The target was the cytochrome b5 heme-binding domain of nitrate reductase [NADPH] from Aspergillus niger.

Target sequence: NRIIDLQEFKKNSSDEKPWFIVNGEVYDGTAFLEGHPGGAQSIISSAGIDVSEEFLAIHTQTAKAMMPDYHIGTMD

Starting minibinder sequence: MTEQEKENDKEFFALGMPLVGMIVAFKYGKLPLEQMLKNVQQAKIAISAQPASEKQQEVKDHLMEVATELEAKILAKIKEENQ

Modelled complex:
């Protein structure tokens, strides 16, 4: 499991590689940039941000099972 | 669970992810209001078109409810700024 500090997190949060945080874990949002209407600008808006509150309000427990596929590491 | 239901679950997850970003964009003012409106309206179309089994209908309804509430907030903000 990779441990990520805040400097590394912010450095890797770009329009082309939008990392975001949910409950202290870092995820790569790149896969969501294409294929869905209204998607890229919206995903980029999450880049470099802790979106825990918004994520948990939208996603069910079964949807959370998909998150390991996008996991980068754990915030320090 | 059928293979089609598993595929639908993945698609509903993928439809939810832009909604997370749309709420963030509205909360922090990251995009022009009219662009946010277009984005959420497109998301509603995509959610509405996604096939759902009986078990998946609650997830689909929830995503649509979130998108619809966000749309209403964006429209209200646009109206407020045009006064």
């Amino acid at each position: 499991n990779r441990i990520i500090d805040l400097q590394e997190f912010k450095k890797n949060s770009s329009d082309e590689k939008p990392w975001f945080i949910v409950n202290g874990e870092v995820y790569d949002g790149t896969a969501f940039l294409e294929g869905h209407p209204g998607g890229a600008q919206s995903i980029i808006s999450s880049a470099g941000i802790d979106v825990s509150e918004e994520f948990l309000a939208i996603h069910t427990q079964t949807a959370k099972a998909m998150m390991p596929d996008y996991h980068i590491g754990t915030m320090d | 669970m059928t293979e089609q239901e598993k595929e639908n679950d993945k698609e509903f997850f993928a439809l939810g992810m832009p909604l997370v970003g749309m709420i963030v964009a509205f909360k922090y003012g990251k995009l022009p209001l009219e662009q946010m409106l277009k984005n959420v309206q497109q998301a509603k179309i995509a959610i509405s078109a996604q096939p759902a089994s009986e078990k998946q209908q609650e997830v689909k309804d929830h995503l649509m409810e979130v998108a619809t509430e966000l749309e209403a907030k964006i429209l209200a903000k646009i109206k407020e700024e045009n006064q």

All structures and outcomes described here were predicted by computation, and none was measured in an assay.

## Mutant 1: A14S

A14S, in the binder's first helix, left predicted binding essentially unchanged. Ala14 had rested against the target's Phe32, whereas the more polar serine only grazed the target's His36. That small hydrophobic contact appeared dispensable, and the starting design remained the incumbent, the best so far.

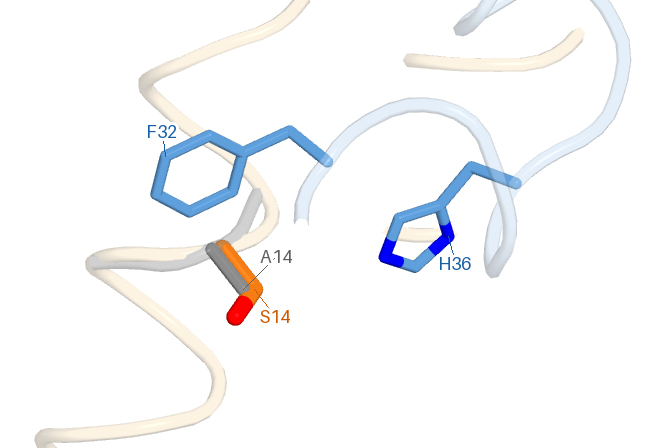
A14S beside target Phe32 and His36, with the old side chain in gray, the new one in orange and target residues in blue. In every panel, a dashed line is a polar contact in that particular model; the text goes by what most predictions agree on, which may be fewer bonds.

## Mutant 2: D9N/K10R

The D9N/K10R mutant was far inferior by the score. In helix 1, Asn9 met target Thr62, and Arg10 kept the lysine's contact with target Met66. Farther away, binder Pro18 and Gln42 lost target Gly39 and Pro37, respectively. The effect of removing a negative charge could not be separated from that of enlarging its basic neighbor.

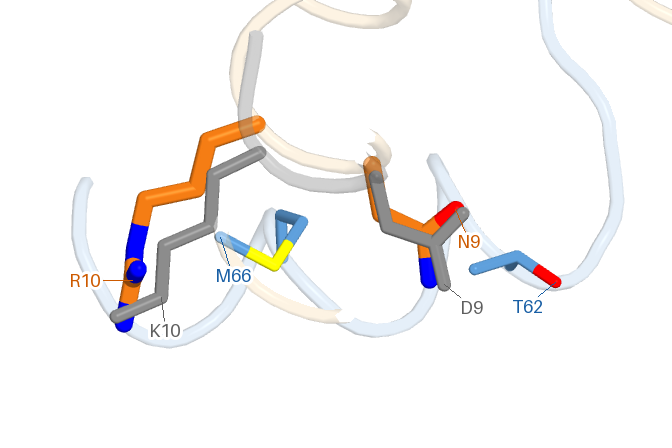
D9N and K10R with target Thr62 and Met66.

## Mutant 3: G16S/A43W

Predicted binding was reduced by G16S/A43W. Binder Gly16 had lain close to target Ile58 and His59, and serine added a hydrogen bond to that histidine. However, binder Lys10, Phe13 and Met17 each lost a packing partner, which suggested crowding along helix 1. Position 43, in helix 2, made no lasting target contact with either side chain, though an indirect effect of tryptophan remained possible.

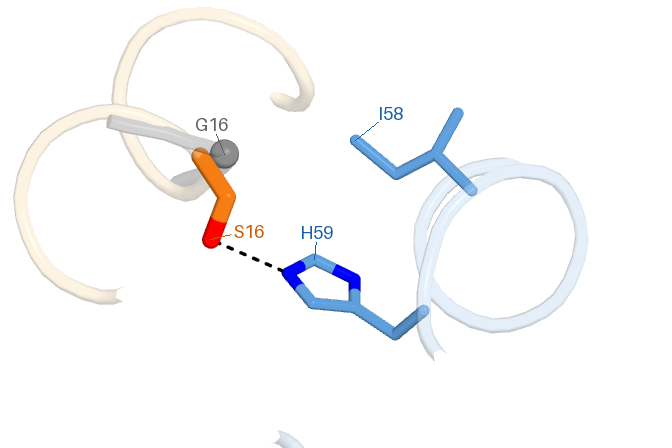
G16S next to target Ile58 and His59.

## Mutant 4: P18N

P18N made little difference to the score and was not retained. The helix 1 proline had packed against target Gly39 and Ile43, which asparagine only brushed. A new hydrogen bond from the backbone of binder Met17 to target His59, with added packing elsewhere, may have offset the looser fit.

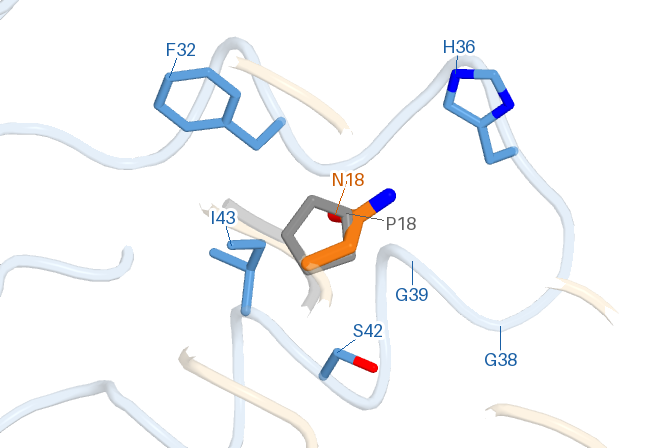
P18N among target Phe32, His36, Gly39, Ser42 and Ile43.

## Mutant 5: P18N/Q42F

With P18N/Q42F, predicted binding again matched the incumbent's, and the starting design stayed. Binder Asn18 sat as loosely as before, while Phe42 in helix 2 took over the glutamine's contact with target Pro37. Aromatic rings often stack well on proline, but this one brought no evident advantage.

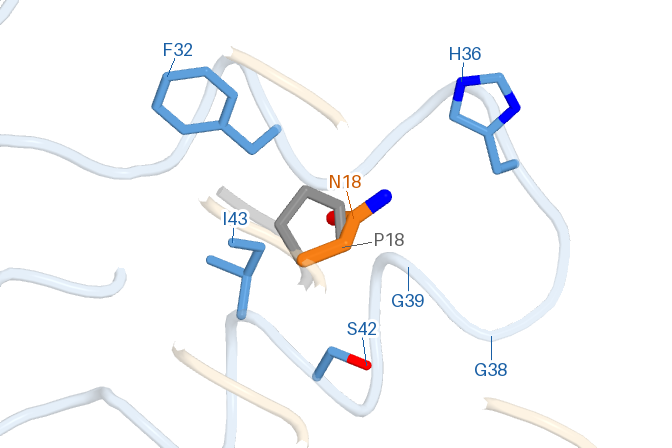
P18N in the double mutant, near target Phe32, His36, Gly39 and Ile43.

## Mutant 6: K27Y

K27Y was expected to hurt binding. Near the end of helix 1, Lys27 had formed salt bridges with target Glu53 and Glu54, whereas tyrosine found no stable partner. The likeliest cause was the loss of a positive charge facing this acidic patch.

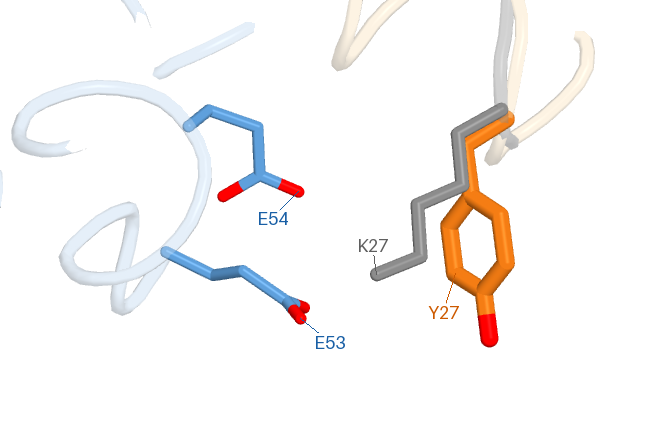
K27Y with target Glu53 and Glu54.

## Mutant 7: I23L

I23L improved predicted binding and became the incumbent. Binder Leu23 lay against target Glu54 and Ile58, just as isoleucine had. Binder Leu19 gained target Ile58 and binder Phe13 lost target Phe55, but the same shifts had accompanied the neutral A14S, so the contacts did not explain the gain. Leucine's greater helix propensity may have contributed.

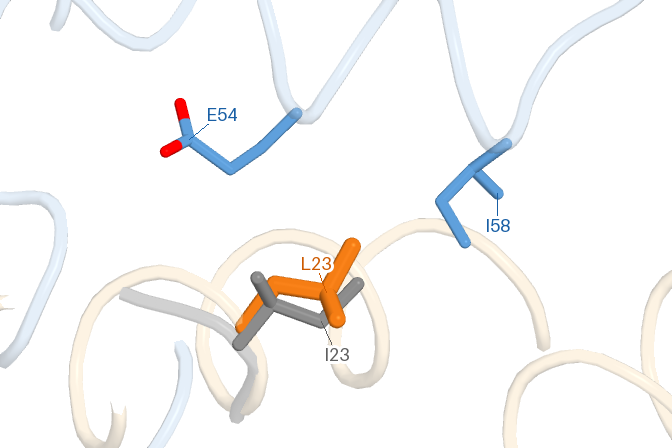
I23L against target Glu54 and Ile58.

## Mutant 8: A14H/V24N

A14H/V24N sharply reduced predicted binding. Both helix 1 substitutions added hydrogen bonds, His14 to target Tyr70 and Asn24 to target Ser46. Yet asparagine put an amide against target Val51, where valine had supplied a nonpolar surface, and histidine brought a bulky polar ring against target Ala31 and Phe32. Burying either group may have cost more than its hydrogen bond repaid.

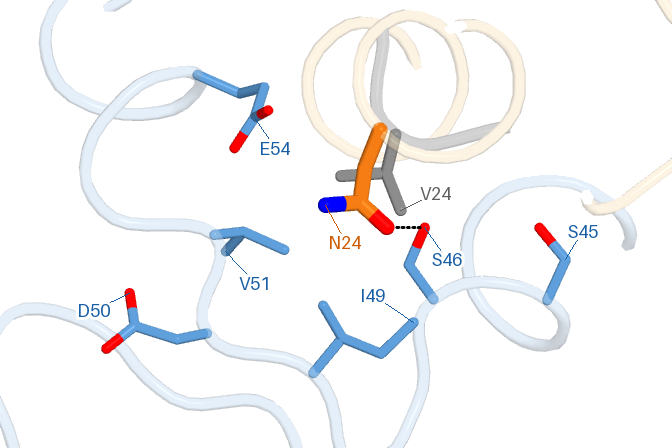
V24N near target Ser46, Val51 and Glu54.

## Mutant 9: M17Y

By the score, M17Y was much inferior to the incumbent. Binder Met17 had occupied an aromatic pocket formed by target Phe20, Phe32, Phe55 and His59. Tyrosine kept the first two and reached target Gly29 and Ile43, but left Phe55 and held His59 only through a backbone hydrogen bond. The rigid, hydroxyl-bearing ring probably could not follow the pocket as flexible methionine did.

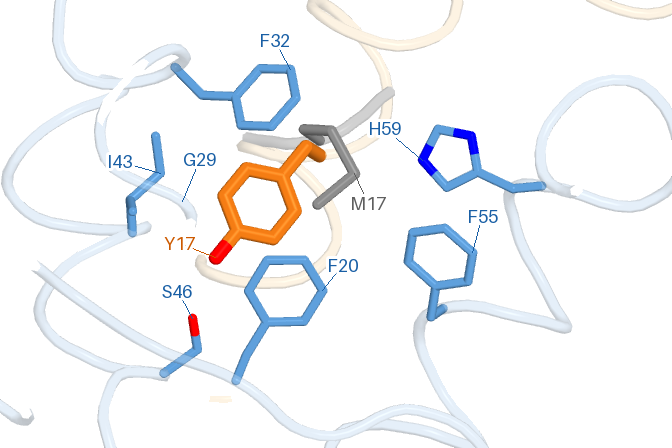
M17Y among target Phe20, Gly29, Phe32, Ile43, Phe55 and His59.

## Mutant 10: M17L/L23K

M17L/L23K was expected to hurt binding severely. Binder Leu17 stayed in the pocket and touched target Ile43, but lacked methionine's contact with target Phe20. Binder Lys23 still lay on target Glu54 and Ile58, bringing a charge beside a hydrophobic side chain without forming a salt bridge. Either change could have caused the loss.

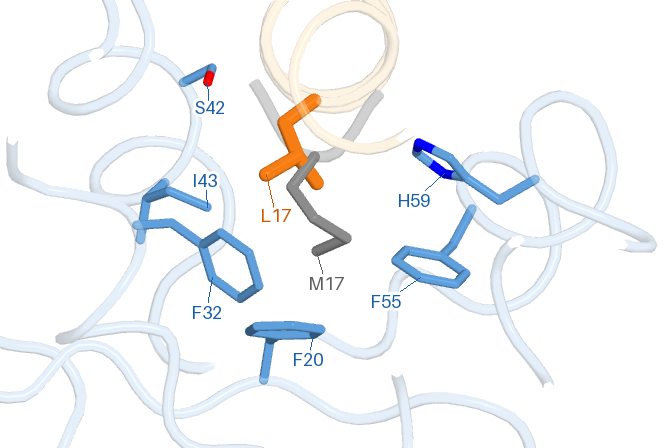
M17L with target Phe20, Phe32, Ile43, Phe55 and His59.

## Mutant 11: D9E/P18V

The D9E/P18V mutant was superior by the score, and both substitutions joined I23L in the incumbent. The longer Glu9 packed against target Met66, which aspartate had only skimmed. Val18 touched target Gly39 and Ile43, whereas the previous incumbent's proline had reached only Gly39. Valine also restored a backbone NH within helix 1, but so had the neutral asparagine, so any benefit at this position probably involved nonpolar packing.

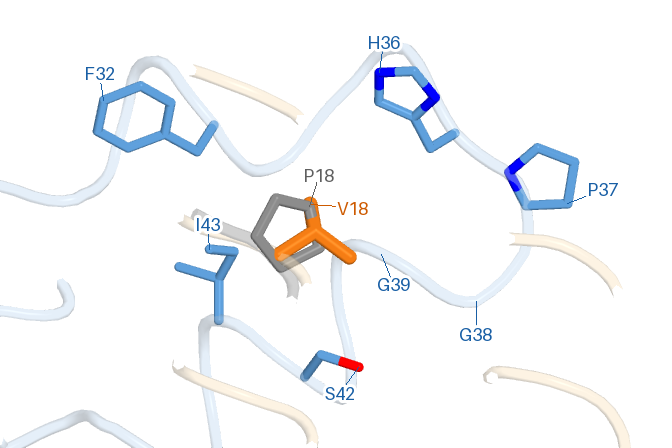
P18V near target Phe32, His36, Gly39 and Ile43.

## Mutant 12: A14S

On the new incumbent, A14S once more left predicted binding unchanged and was set aside. Alanine's packing against target Phe32 gave way to glancing contacts with that ring and target His36. Two backgrounds thus tolerated either small side chain.

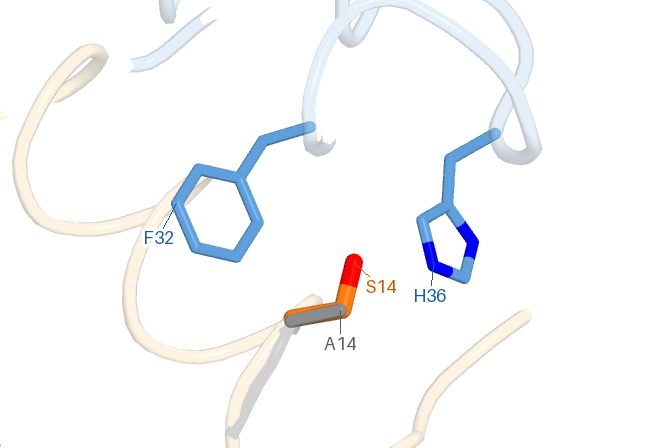
A14S alongside target Phe32 and His36.

## Mutant 13: A25R/N39Y

Predicted binding was greatly reduced with A25R/N39Y. Binder Arg25 hydrogen-bonded to target Ser45, which alanine had hardly reached, and binder Lys30 lost that same partner. In helix 2, Tyr39 kept target Gly38 but gave up the asparagine's hydrogen bond to target Gln41. Binder Val18 and Leu31 also lost contacts, suggesting that added bulk disturbed the surrounding fit.

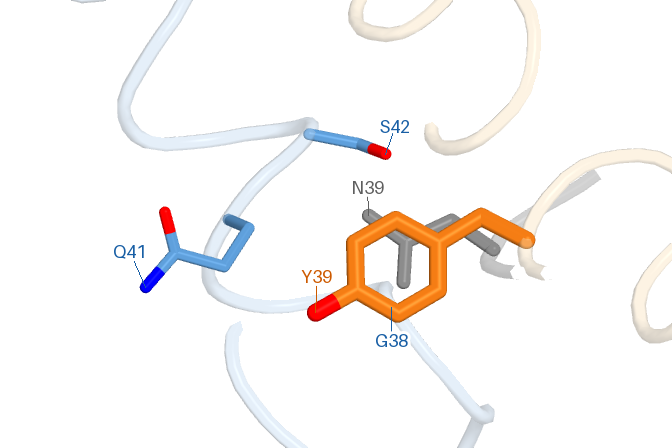
N39Y with target Gly38, Gln41 and Ser42.

## Mutant 14: E9Q/V66K

E9Q/V66K was expected to help binding, and both substitutions were carried forward. Gln9 retained target Met66, and Lys66 in helix 3 retained target Ile58. Elsewhere, binder Phe13, Leu19 and His62 gained packing on target Phe55, Ile58 and Thr60, respectively, although hydrogen bonds to target Gln41 and Ala57 were lost. Both substitutions made the binder more positive, which may have suited this acidic target, but neither was tested alone.

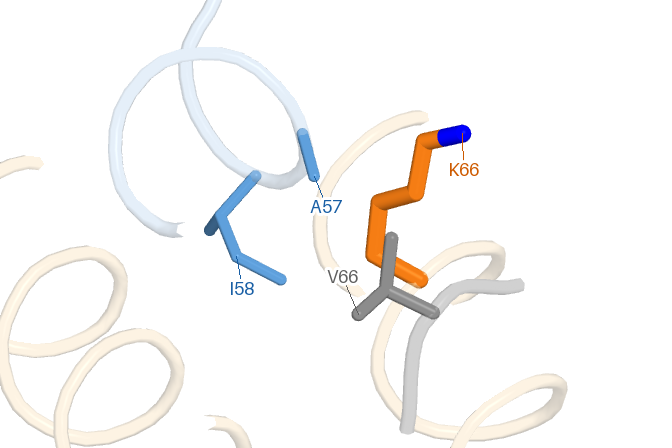
V66K beside target Ala57 and Ile58.

## Mutant 15: L15M/G21A

L15M/G21A proved inferior by the score. Binder Met15 made only slight contact with target His36, on which leucine had packed. Binder Ala21 placed a methyl group against target Ser42 and Ile43, where glycine had left room, and binder Val18 lost its own contact with Ile43. Crowding, poorer cover of the histidine, or both may have been responsible.

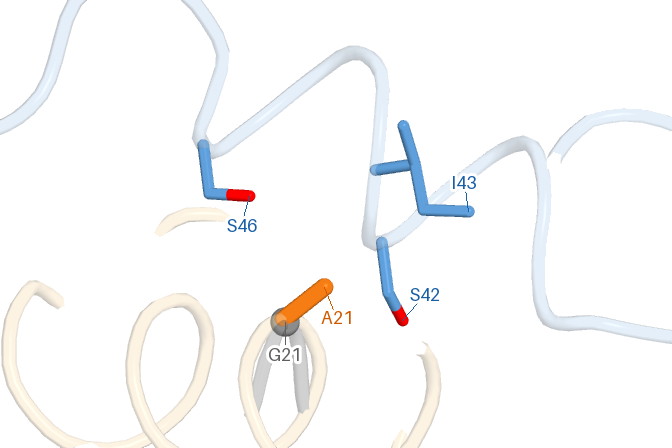
G21A facing target Ser42, Ile43 and Ser46.

## Mutant 16: Q35E

Q35E had no appreciable effect on predicted binding, and the incumbent stood. In helix 2, glutamate largely gave up the glutamine's packing on target Gln41, and binder Asn39 lost its hydrogen bond to the same residue. These polar contacts therefore seemed to contribute little.

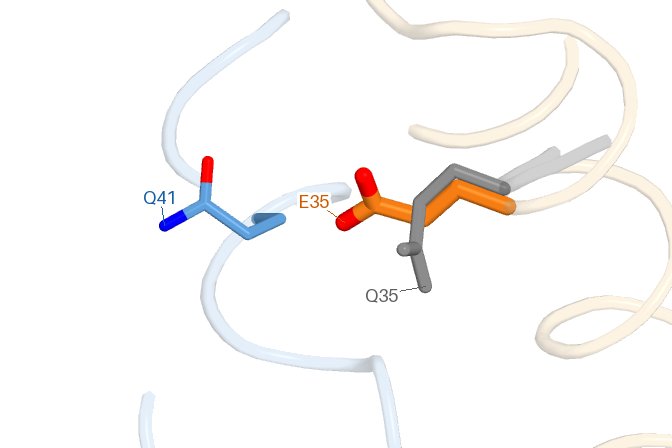
Q35E near target Gln41.

## Mutant 17: Y28W/N39Y

Y28W/N39Y was about level with the incumbent by the score and was not adopted. Binder Trp28, like the tyrosine before it, scarcely reached target Glu54. This time binder Tyr39 preserved the hydrogen bond to target Gln41 and packed against target Pro37, Gly38 and Gln41, while binder Val18 lost packing. Tyrosine could therefore be tolerated here, which pointed to Arg25 or the different background as the difficulty in mutant 13.

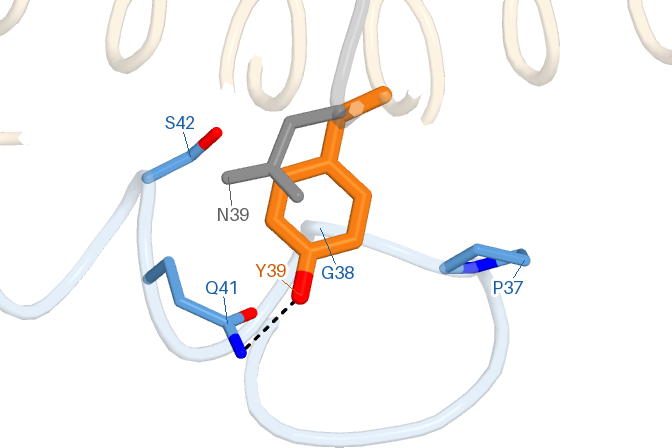
N39Y among target Pro37, Gly38, Gln41 and Ser42.

## The resulting design

The best design was mutant 14, which differed from the start by D9Q/P18V/I23L/V66K. It was far superior to the starting design by the score, and its interface was predicted with confidence.

Final sequence: MTEQEKENQKEFFALGMVLVGMLVAFKYGKLPLEQMLKNVQQAKIAISAQPASEKQQEVKDHLMEKATELEAKILAKIKEENQ

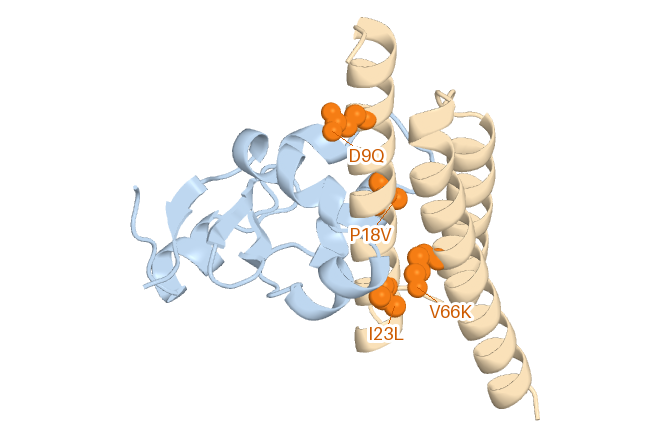
The final complex, with the target in pale blue, the binder in pale orange and side chains that differ from the start as orange spheres.

The predictions favored a binder whose first helix laid a nonpolar face into the target's aromatic pocket. Binder Phe13, never substituted, spanned target Phe32, Phe55, His59 and the helix bearing Met66 and Tyr70. Flexible methionine was preferred at binder position 17, where tyrosine failed alone and leucine failed in a pair. Around this core, the favored binder residues were aliphatic: Val18 against target Gly39 and Ile43, Leu23 against target Ile58, and Val20 and Val24 against target Val51.

At the rim, the predictions favored a positive side chain at binder position 27, opposite target Glu53 and Glu54, and the pairing of binder Gln9 with Lys66. Binder positions 35, 39 and 42 in helix 2 were more permissive. The changes to avoid, judged only from double mutants, were enlargement of binder Gly16, Gly21 or Ala25, a bulky residue at 14, and polar residues at 23 or 24. Several such mutants gained hydrogen bonds and still lost predicted binding, suggesting that this target rewarded a close nonpolar fit more than added polar contacts.